Target, an EthD domain-containing protein from Actinomycetes: MPKGVLLVESRPSSPDRLDEFNKWYEEVHIPEVLALEGFVSARRLRPLDGDGPIVTIYDVDGEDLGAVASGLSSAARNGAFTWSDSMQMDPPPAMRFLEETPER

Starting binder, a nanobody (VHH): EVQLLESGGGLVQPGGSLRLSCAASGFTLSKYDMSWVRQAPGKGPEWVSAIDKYDGSTDYADSVKGRFTISRDNSKNTLYLQMNSLRAEDTAVYYCAKEKGMFPPVLDYRGQGTLVTVSS

Folding the sequences together gives this model.
Amino acid sequence: MPKGVLLVESRPSSPDRLDEFNKWYEEVHIPEVLALEGFVSARRLRPLDGDGPIVTIYDVDGEDLGAVASGLSSAARNGAFTWSDSMQMDPPPAMRFLEETPER
Amino acid sequence: EVQLLESGGGLVQPGGSLRLSCAASGFTLSKYDMSWVRQAPGKGPEWVSAIDKYDGSTDYADSVKGRFTISRDNSKNTLYLQMNSLRAEDTAVYYCAKEKGMFPPVLDYRGQGTLVTVSS
């Protein structure tokens, strides 16, 4: 089965709101994303040196990773997610879908 | 340079049809989620329809489902909106937009838009 990841870089709206941002992300946002077909698990990583965005990596798999990706976009457009103003929106989170390269 | 040029608007009677076009230059249209957005007089922008870059699937606001169809022709780098069974409330300036962000969706309008007036 094709496998890949969704890599997201996001920041709190201010340093003072980091704990609020992390709590919303972990308790609200990630569960909503994982409810979508093809999203398997999530990990959150912080910069080791304390500078830079928080990284969330979702493991994804499905027969058609394009459909998994379009499912996320459709869910967002149709109001499936509960947003928080503790997340910085200007600039918005950066994200990329990536597929695993074939084994050698 | 990124450019979007909307066309095909006009005056049409209720129940009529129009096809809008959006010619894109400076980027490959199929590499982005693309949307149609409209703005009626005195109102804020309203998302209408989108076509997804990953698999070309389409999505519609409830107010236009079953009446409007979004499509694209990648060889012409052009986005379309077929509008059928038009109603007075569809009167608006229509813009095509390139997706700029996804959490939440952020749309980038670059053209002047094309006016659709639905009036008897």

The site combined a target helix, running from G66 to N78, with a hydrophobic patch around L72, F81, W83 and M95. The binder's CDR2 lay along the helix, its CDR3 covered the patch, and its D33, W47 and A50 gathered around target R77. Residues are numbered sequentially along each chain, without an antibody scheme. All structures and binding effects described here were computed by a prediction model, and none was measured in a laboratory.

The first mutant carried F103L in CDR3, where the phenylalanine had rested against target V8, L72, F81, W83 and M95. With this mutation, predicted affinity rose above that of the starting design. Leucine gave up target V8 but kept the rest of the patch, and binder M102 gained contact with target A76. The smaller hydrophobic side chain may have let the loop settle more comfortably. This mutant became the current lead.

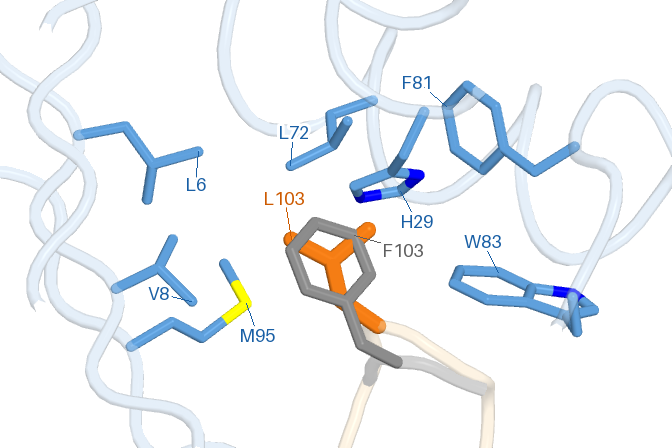
F103L is shown among target V8, L72, F81, W83 and M95, with the old side chain gray, the new one orange and target residues blue. Each close-up shows one of several predicted models, with close polar atoms joined by dashes; the discussion ignores those that don't recur across predictions.

The next mutant combined D52W and Y54H in CDR2 with P105F in CDR3. Binder D52 had touched target S70, Y54 had covered target G66, A69 and F97, and P105 had met target A76 and W83. Per the model, binding moved sharply downward from the current lead. No reliable placement of the binder emerged, so the new contacts were unknown. Crowding by the larger rings was plausible, but no single mutation could be blamed.

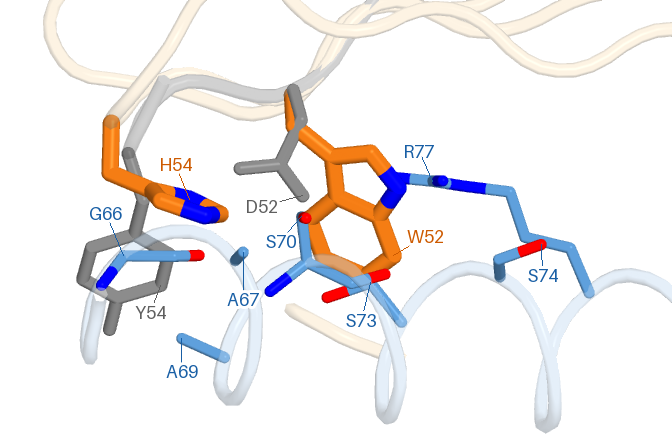
Y54H and D52W are laid onto the earlier design's pose, beside target G66, A69, S70 and R77.

P105D alone put a carboxylate where the binder's proline had leaned on target A76 and W83. Carrying it, the nanobody was predicted to be a far weaker binder than the current lead. Its position on the target was uncertain, leaving no contacts to interpret. A charge would probably suit these nonpolar neighbors poorly, and losing proline may also have loosened CDR3.

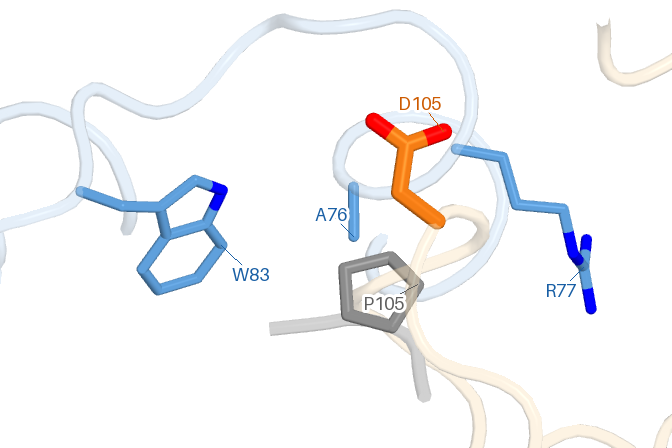
P105D is superimposed on the earlier design's pose, near target A76, R77 and W83.

Another mutant joined Y54L, D55H and P105T. Binder Y54 had contacted target G66, A69 and F97, while D55 had hydrogen-bonded to target S70 near the like charge of target D64. P105 had sat against target A76 and W83. Binding was expected to be severely compromised by this set. The model again settled on no dependable complex, and the effects of the individual mutations could not be separated.

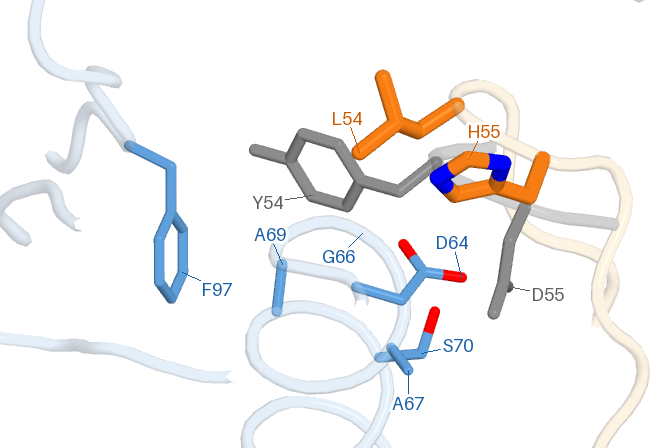
D55H and Y54L appear with target D64, G66, A69, S70 and F97.

G101D added a side chain at a CDR3 glycine that had made no consistent contact with the target. With it, computed affinity climbed far above that of the current lead. Backbone hydrogen bonds formed between binder D101 and target M95, and between binder L103 and target P93. Binder M102 shifted from target S73 and A76 to P92, L103 left target F81, and D52 gained a hydrogen bond to target S70. Since the new CDR3 bonds used the main chain, the benefit may have come from steadying a flexible loop against the target's strand. G101D was carried forward with F103L.

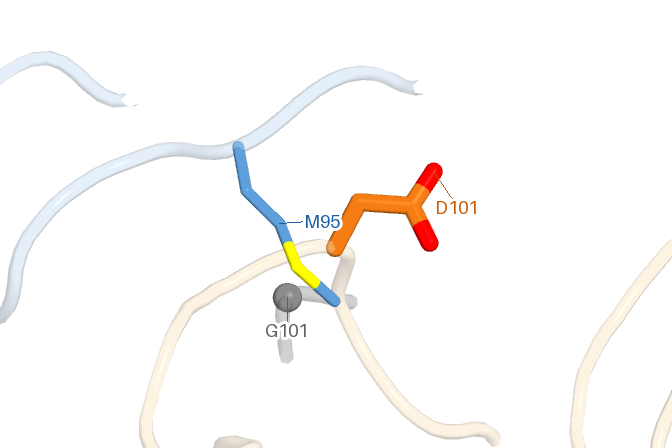
G101D is shown beside target M95, with the old binder laid onto the new pose.

M102Q replaced the binder methionine that now lay against target P92 with a polar side chain of similar length. Modelled binding moved steeply downward from the current lead. Glutamine still reached P92, and binder P105 picked up target A76, but the backbone bonds to target M95 and P93 disappeared, as did the bond from binder D52 to target S70. Methionine's hydrophobic character probably helped hold the loop where its backbone could pair.

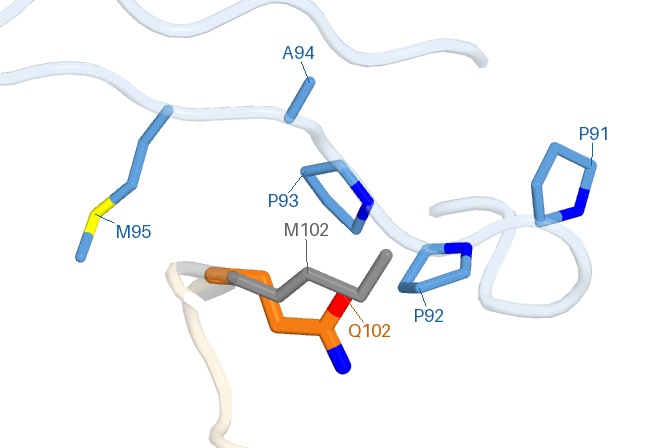
M102Q is shown along the target stretch from P91 to M95.

D101S altered the binder residue whose backbone had bonded to target M95. The resulting mutant was predicted to be a weaker binder than the current lead. Serine lay against target P92, binder M102 returned to target S73 and A76, and L103 regained target F81. In CDR2, however, D52 lost a salt bridge to target R77, and Y54 and D55 drew away from target G66. This suggested that a small change in CDR3 could shift the seating of the whole binder.

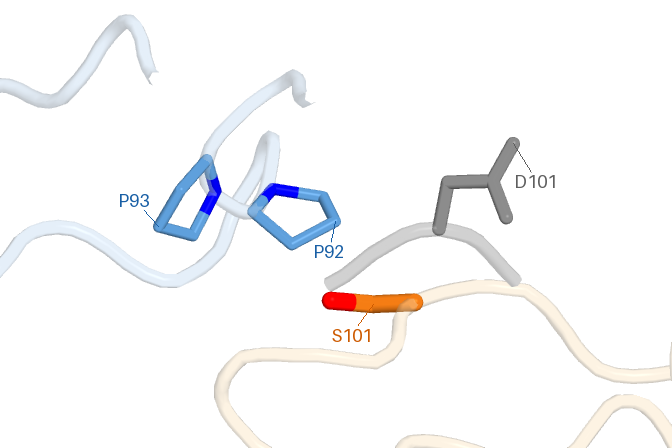
D101S appears near target P92 and P93, with the old binder overlaid on the new pose.

D59H changed a CDR2 aspartate that had hydrogen-bonded to target S74 and N78 and formed a salt bridge with target R77. The mutation was expected to compromise binding relative to the current lead. Histidine only grazed target S70, S74 and R77. A mostly neutral ring presumably could not stand in for a carboxylate beside the arginine.

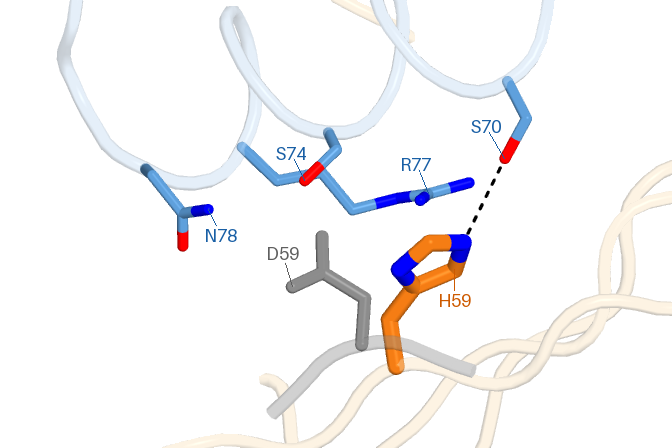
D59H is shown with target S70, S74, R77 and N78.

The following mutant brought together D33S, D101S and L107Y. Binder D33, in CDR1, had formed a salt bridge with target R77, D101 had paired with the backbone of target M95, and L107 in CDR3 had lacked a steady partner. With these mutations, predicted affinity rose over that of the current lead. S33 and Y107 only brushed R77, while S101 touched target P92 and hydrogen-bonded to the backbone of target P93. Binder M102 traded target P92 for S73, R77 and M95, and the hydrogen bonds from binder D52 to target S70 and from binder D59 to target N78 were lost. Because D101S alone had fared worse, the gain probably depended on one or both of its companions, perhaps through a rearrangement around R77. All three mutations entered the current lead.

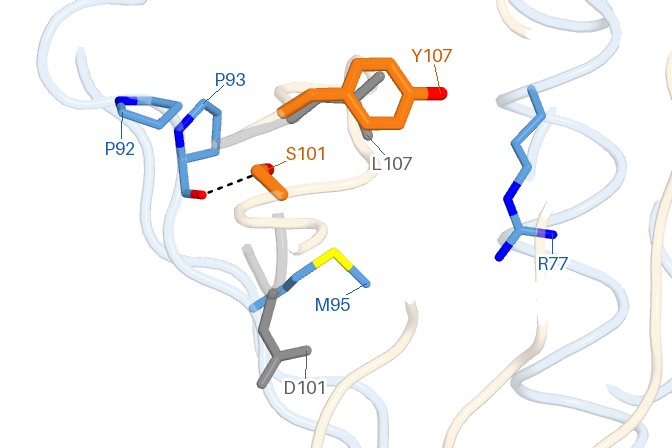
D101S and L107Y are shown with target R77, P92, P93 and M95, the old binder laid onto the new pose.

S101W placed a large ring where the binder's serine had met target P92 and bonded to the backbone of P93. Per the model, binding moved downward from the current lead. Tryptophan kept the P92 contact without the hydrogen bond. Binder M102 lost target R77, although framework W47 gained target N78. A small polar residue seemed to fit here better than a bulky one.

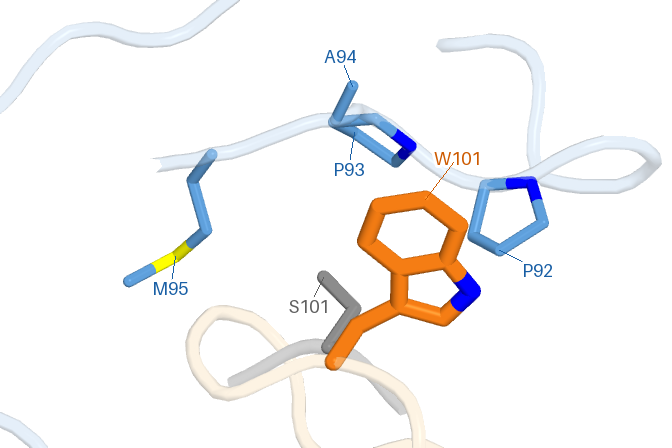
S101W is shown beside target P92, P93, A94 and M95.

Y54T shortened the CDR2 side chain that had spanned target G66, A69 and F97. Carrying it, the nanobody was predicted to bind far more weakly than the current lead. Threonine found no lasting contact, binder D52 and D55 both lost target S70, and D55 also left target G66. The tyrosine's reach and broad ring probably anchored this part of CDR2 on the helix.

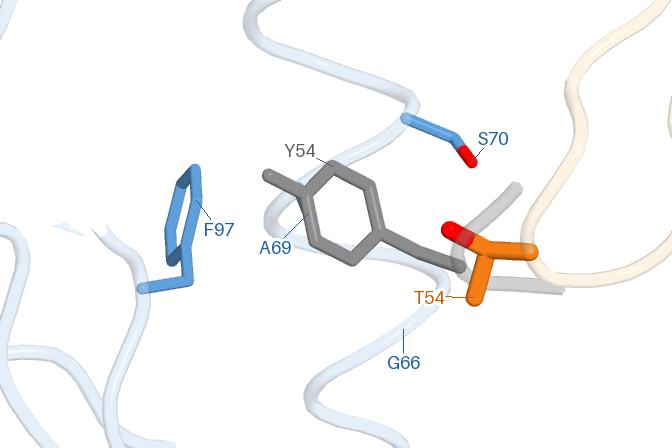
Y54T appears with target G66, A69, S70 and F97.

S101G, L103F and P105F were then combined in CDR3. S101 had engaged target P92 and P93, L103 had nestled among target L72, F81, W83 and M95, and P105 had touched target A76 and W83. Binding was expected to be badly compromised compared with the current lead. Neither G101 nor F105 held a steady contact, and F103 kept W83 and M95 but slid toward target M89, P92 and P93. Binder M102 lost target S73 and R77, and binder P104 lost target M89. The loop appeared to have been displaced, though the share of each mutation was unclear.

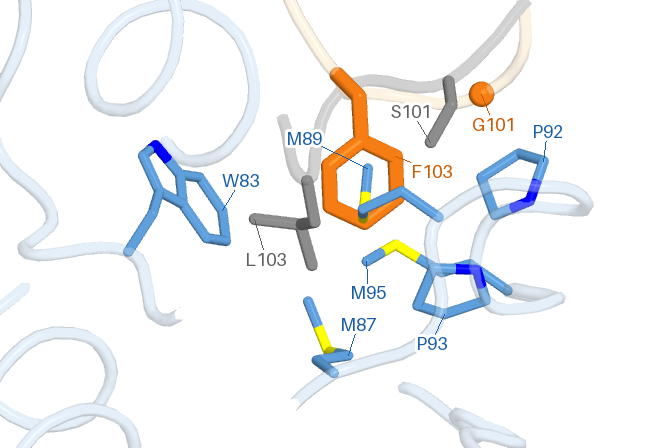
L103F and S101G are shown near target W83, M89, P92, P93 and M95, with the old binder placed on the new pose.

D52F replaced the CDR2 aspartate that had touched target S70 and paired with the charge of target R77. Computed affinity fell far below that of the current lead. The ring spread over target S70, S73 and S74, while binder D59 stopped pressing on S74 and binder M102 left R77 and reached target L72 and F97. Added nonpolar contact on these serines apparently could not repay the lost salt bridge.

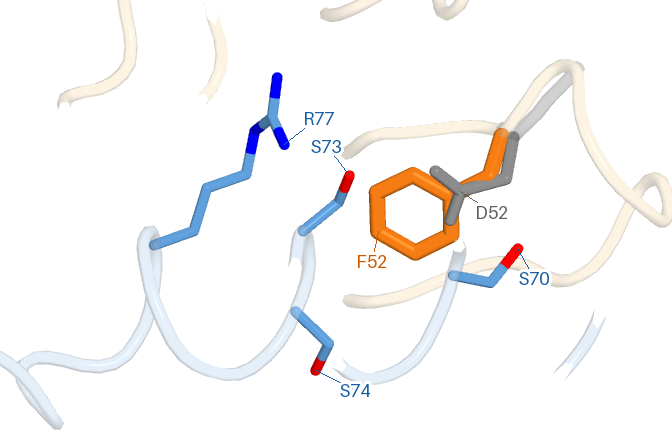
D52F is shown against target S70, S73, S74 and R77.

A further mutant carried D52L, D55S and P104M. Binder D52 had engaged target S70 and R77, D55 had met target G66 and S70, and P104 in CDR3 had rested on target W83 and M89. Modelled binding moved far downward from the current lead. S55 and M104 kept their predecessors' partners, while L52 touched target S70 and S73 with no salt bridge. Binder A50 also lost target R77, and S101 lost its bond to target P93. Removing the charge at position 52 was a plausible contributor, but this mutant did not isolate it.

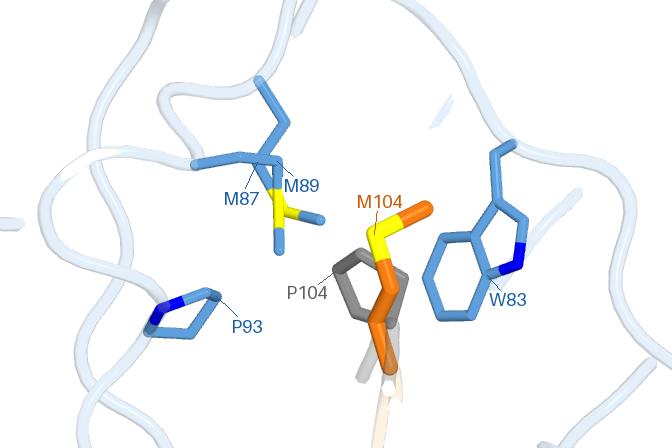
P104M appears among target W83, M87, M89 and P93.

S33R, E99D and L103V were made together. Binder S33 had lightly touched target R77, E99 in CDR3 had formed a salt bridge with it, and L103 had occupied the hydrophobic patch. The mutant was predicted to be a much weaker binder than the current lead and could not be placed with confidence. Repulsion between arginines, a shorter acid and an underfilled patch were all possible causes.

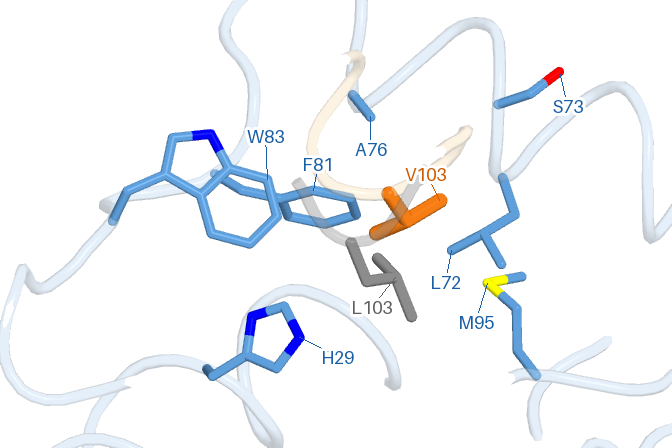
L103V is shown with target H29, L72, F81, W83 and M95.

D55S alone changed the CDR2 residue that had lain against target G66 and hydrogen-bonded to target S70. Binding was expected to be heavily compromised relative to the current lead. Serine preserved both interactions, so the local contacts did not explain the result. Elsewhere, binder D52 and D59 gained hydrogen bonds to target S70 and N78 respectively, but D52 lost its salt bridge to target R77, which may have mattered more.

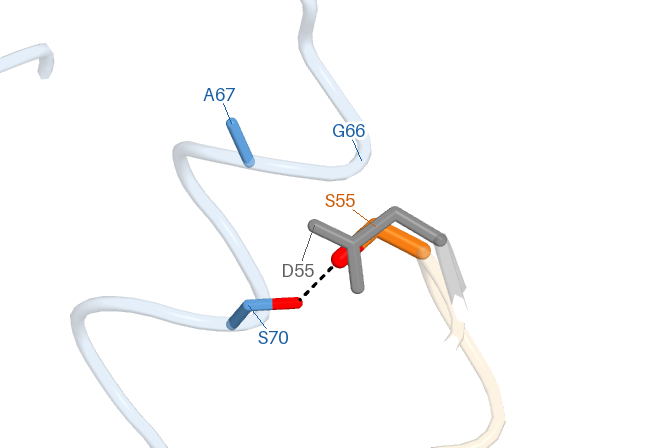
D55S is shown beside target G66, A67 and S70.

The best design overall carried D33S, G101S, F103L and L107Y relative to the start, and its predicted binding was far better, with a confidently modelled interface. Its sequence was: EVQLLESGGGLVQPGGSLRLSCAASGFTLSKYSMSWVRQAPGKGPEWVSAIDKYDGSTDYADSVKGRFTISRDNSKNTLYLQMNSLRAEDTAVYYCAKEKSMLPPVYDYRGQGTLVTVSS

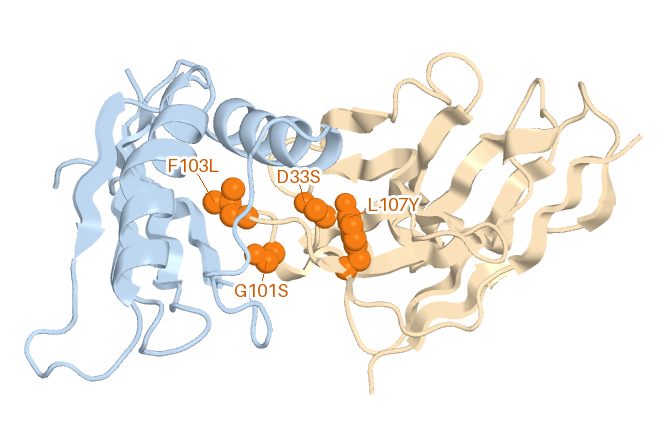
The whole final complex is shown with the target pale blue, the binder pale orange and the side chains that differ from the start as orange spheres.

Along the target helix, the predictions favored acidic binder residues at 52, 59 and 99 around target R77, with binder W47 and A50 packed against that arginine. They also favored tyrosine at 54 over target G66, A69 and F97, and aspartate at 55 beside target S70. Single mutations supported the choices at 52, 54, 55 and 59, whereas E99, S33 and Y107 were judged only in combinations.

Across the hydrophobic patch, the predictions favored a CDR3 with a small polar residue at 101, methionine at 102, leucine over phenylalanine at 103, and prolines at 104 and 105 against target W83, although P104 was never changed alone. The changes to avoid, as modelled, were removing the CDR2 acids, shortening Y54, placing glycine or a bulky ring at 101, making 102 polar and putting a negative charge at 105.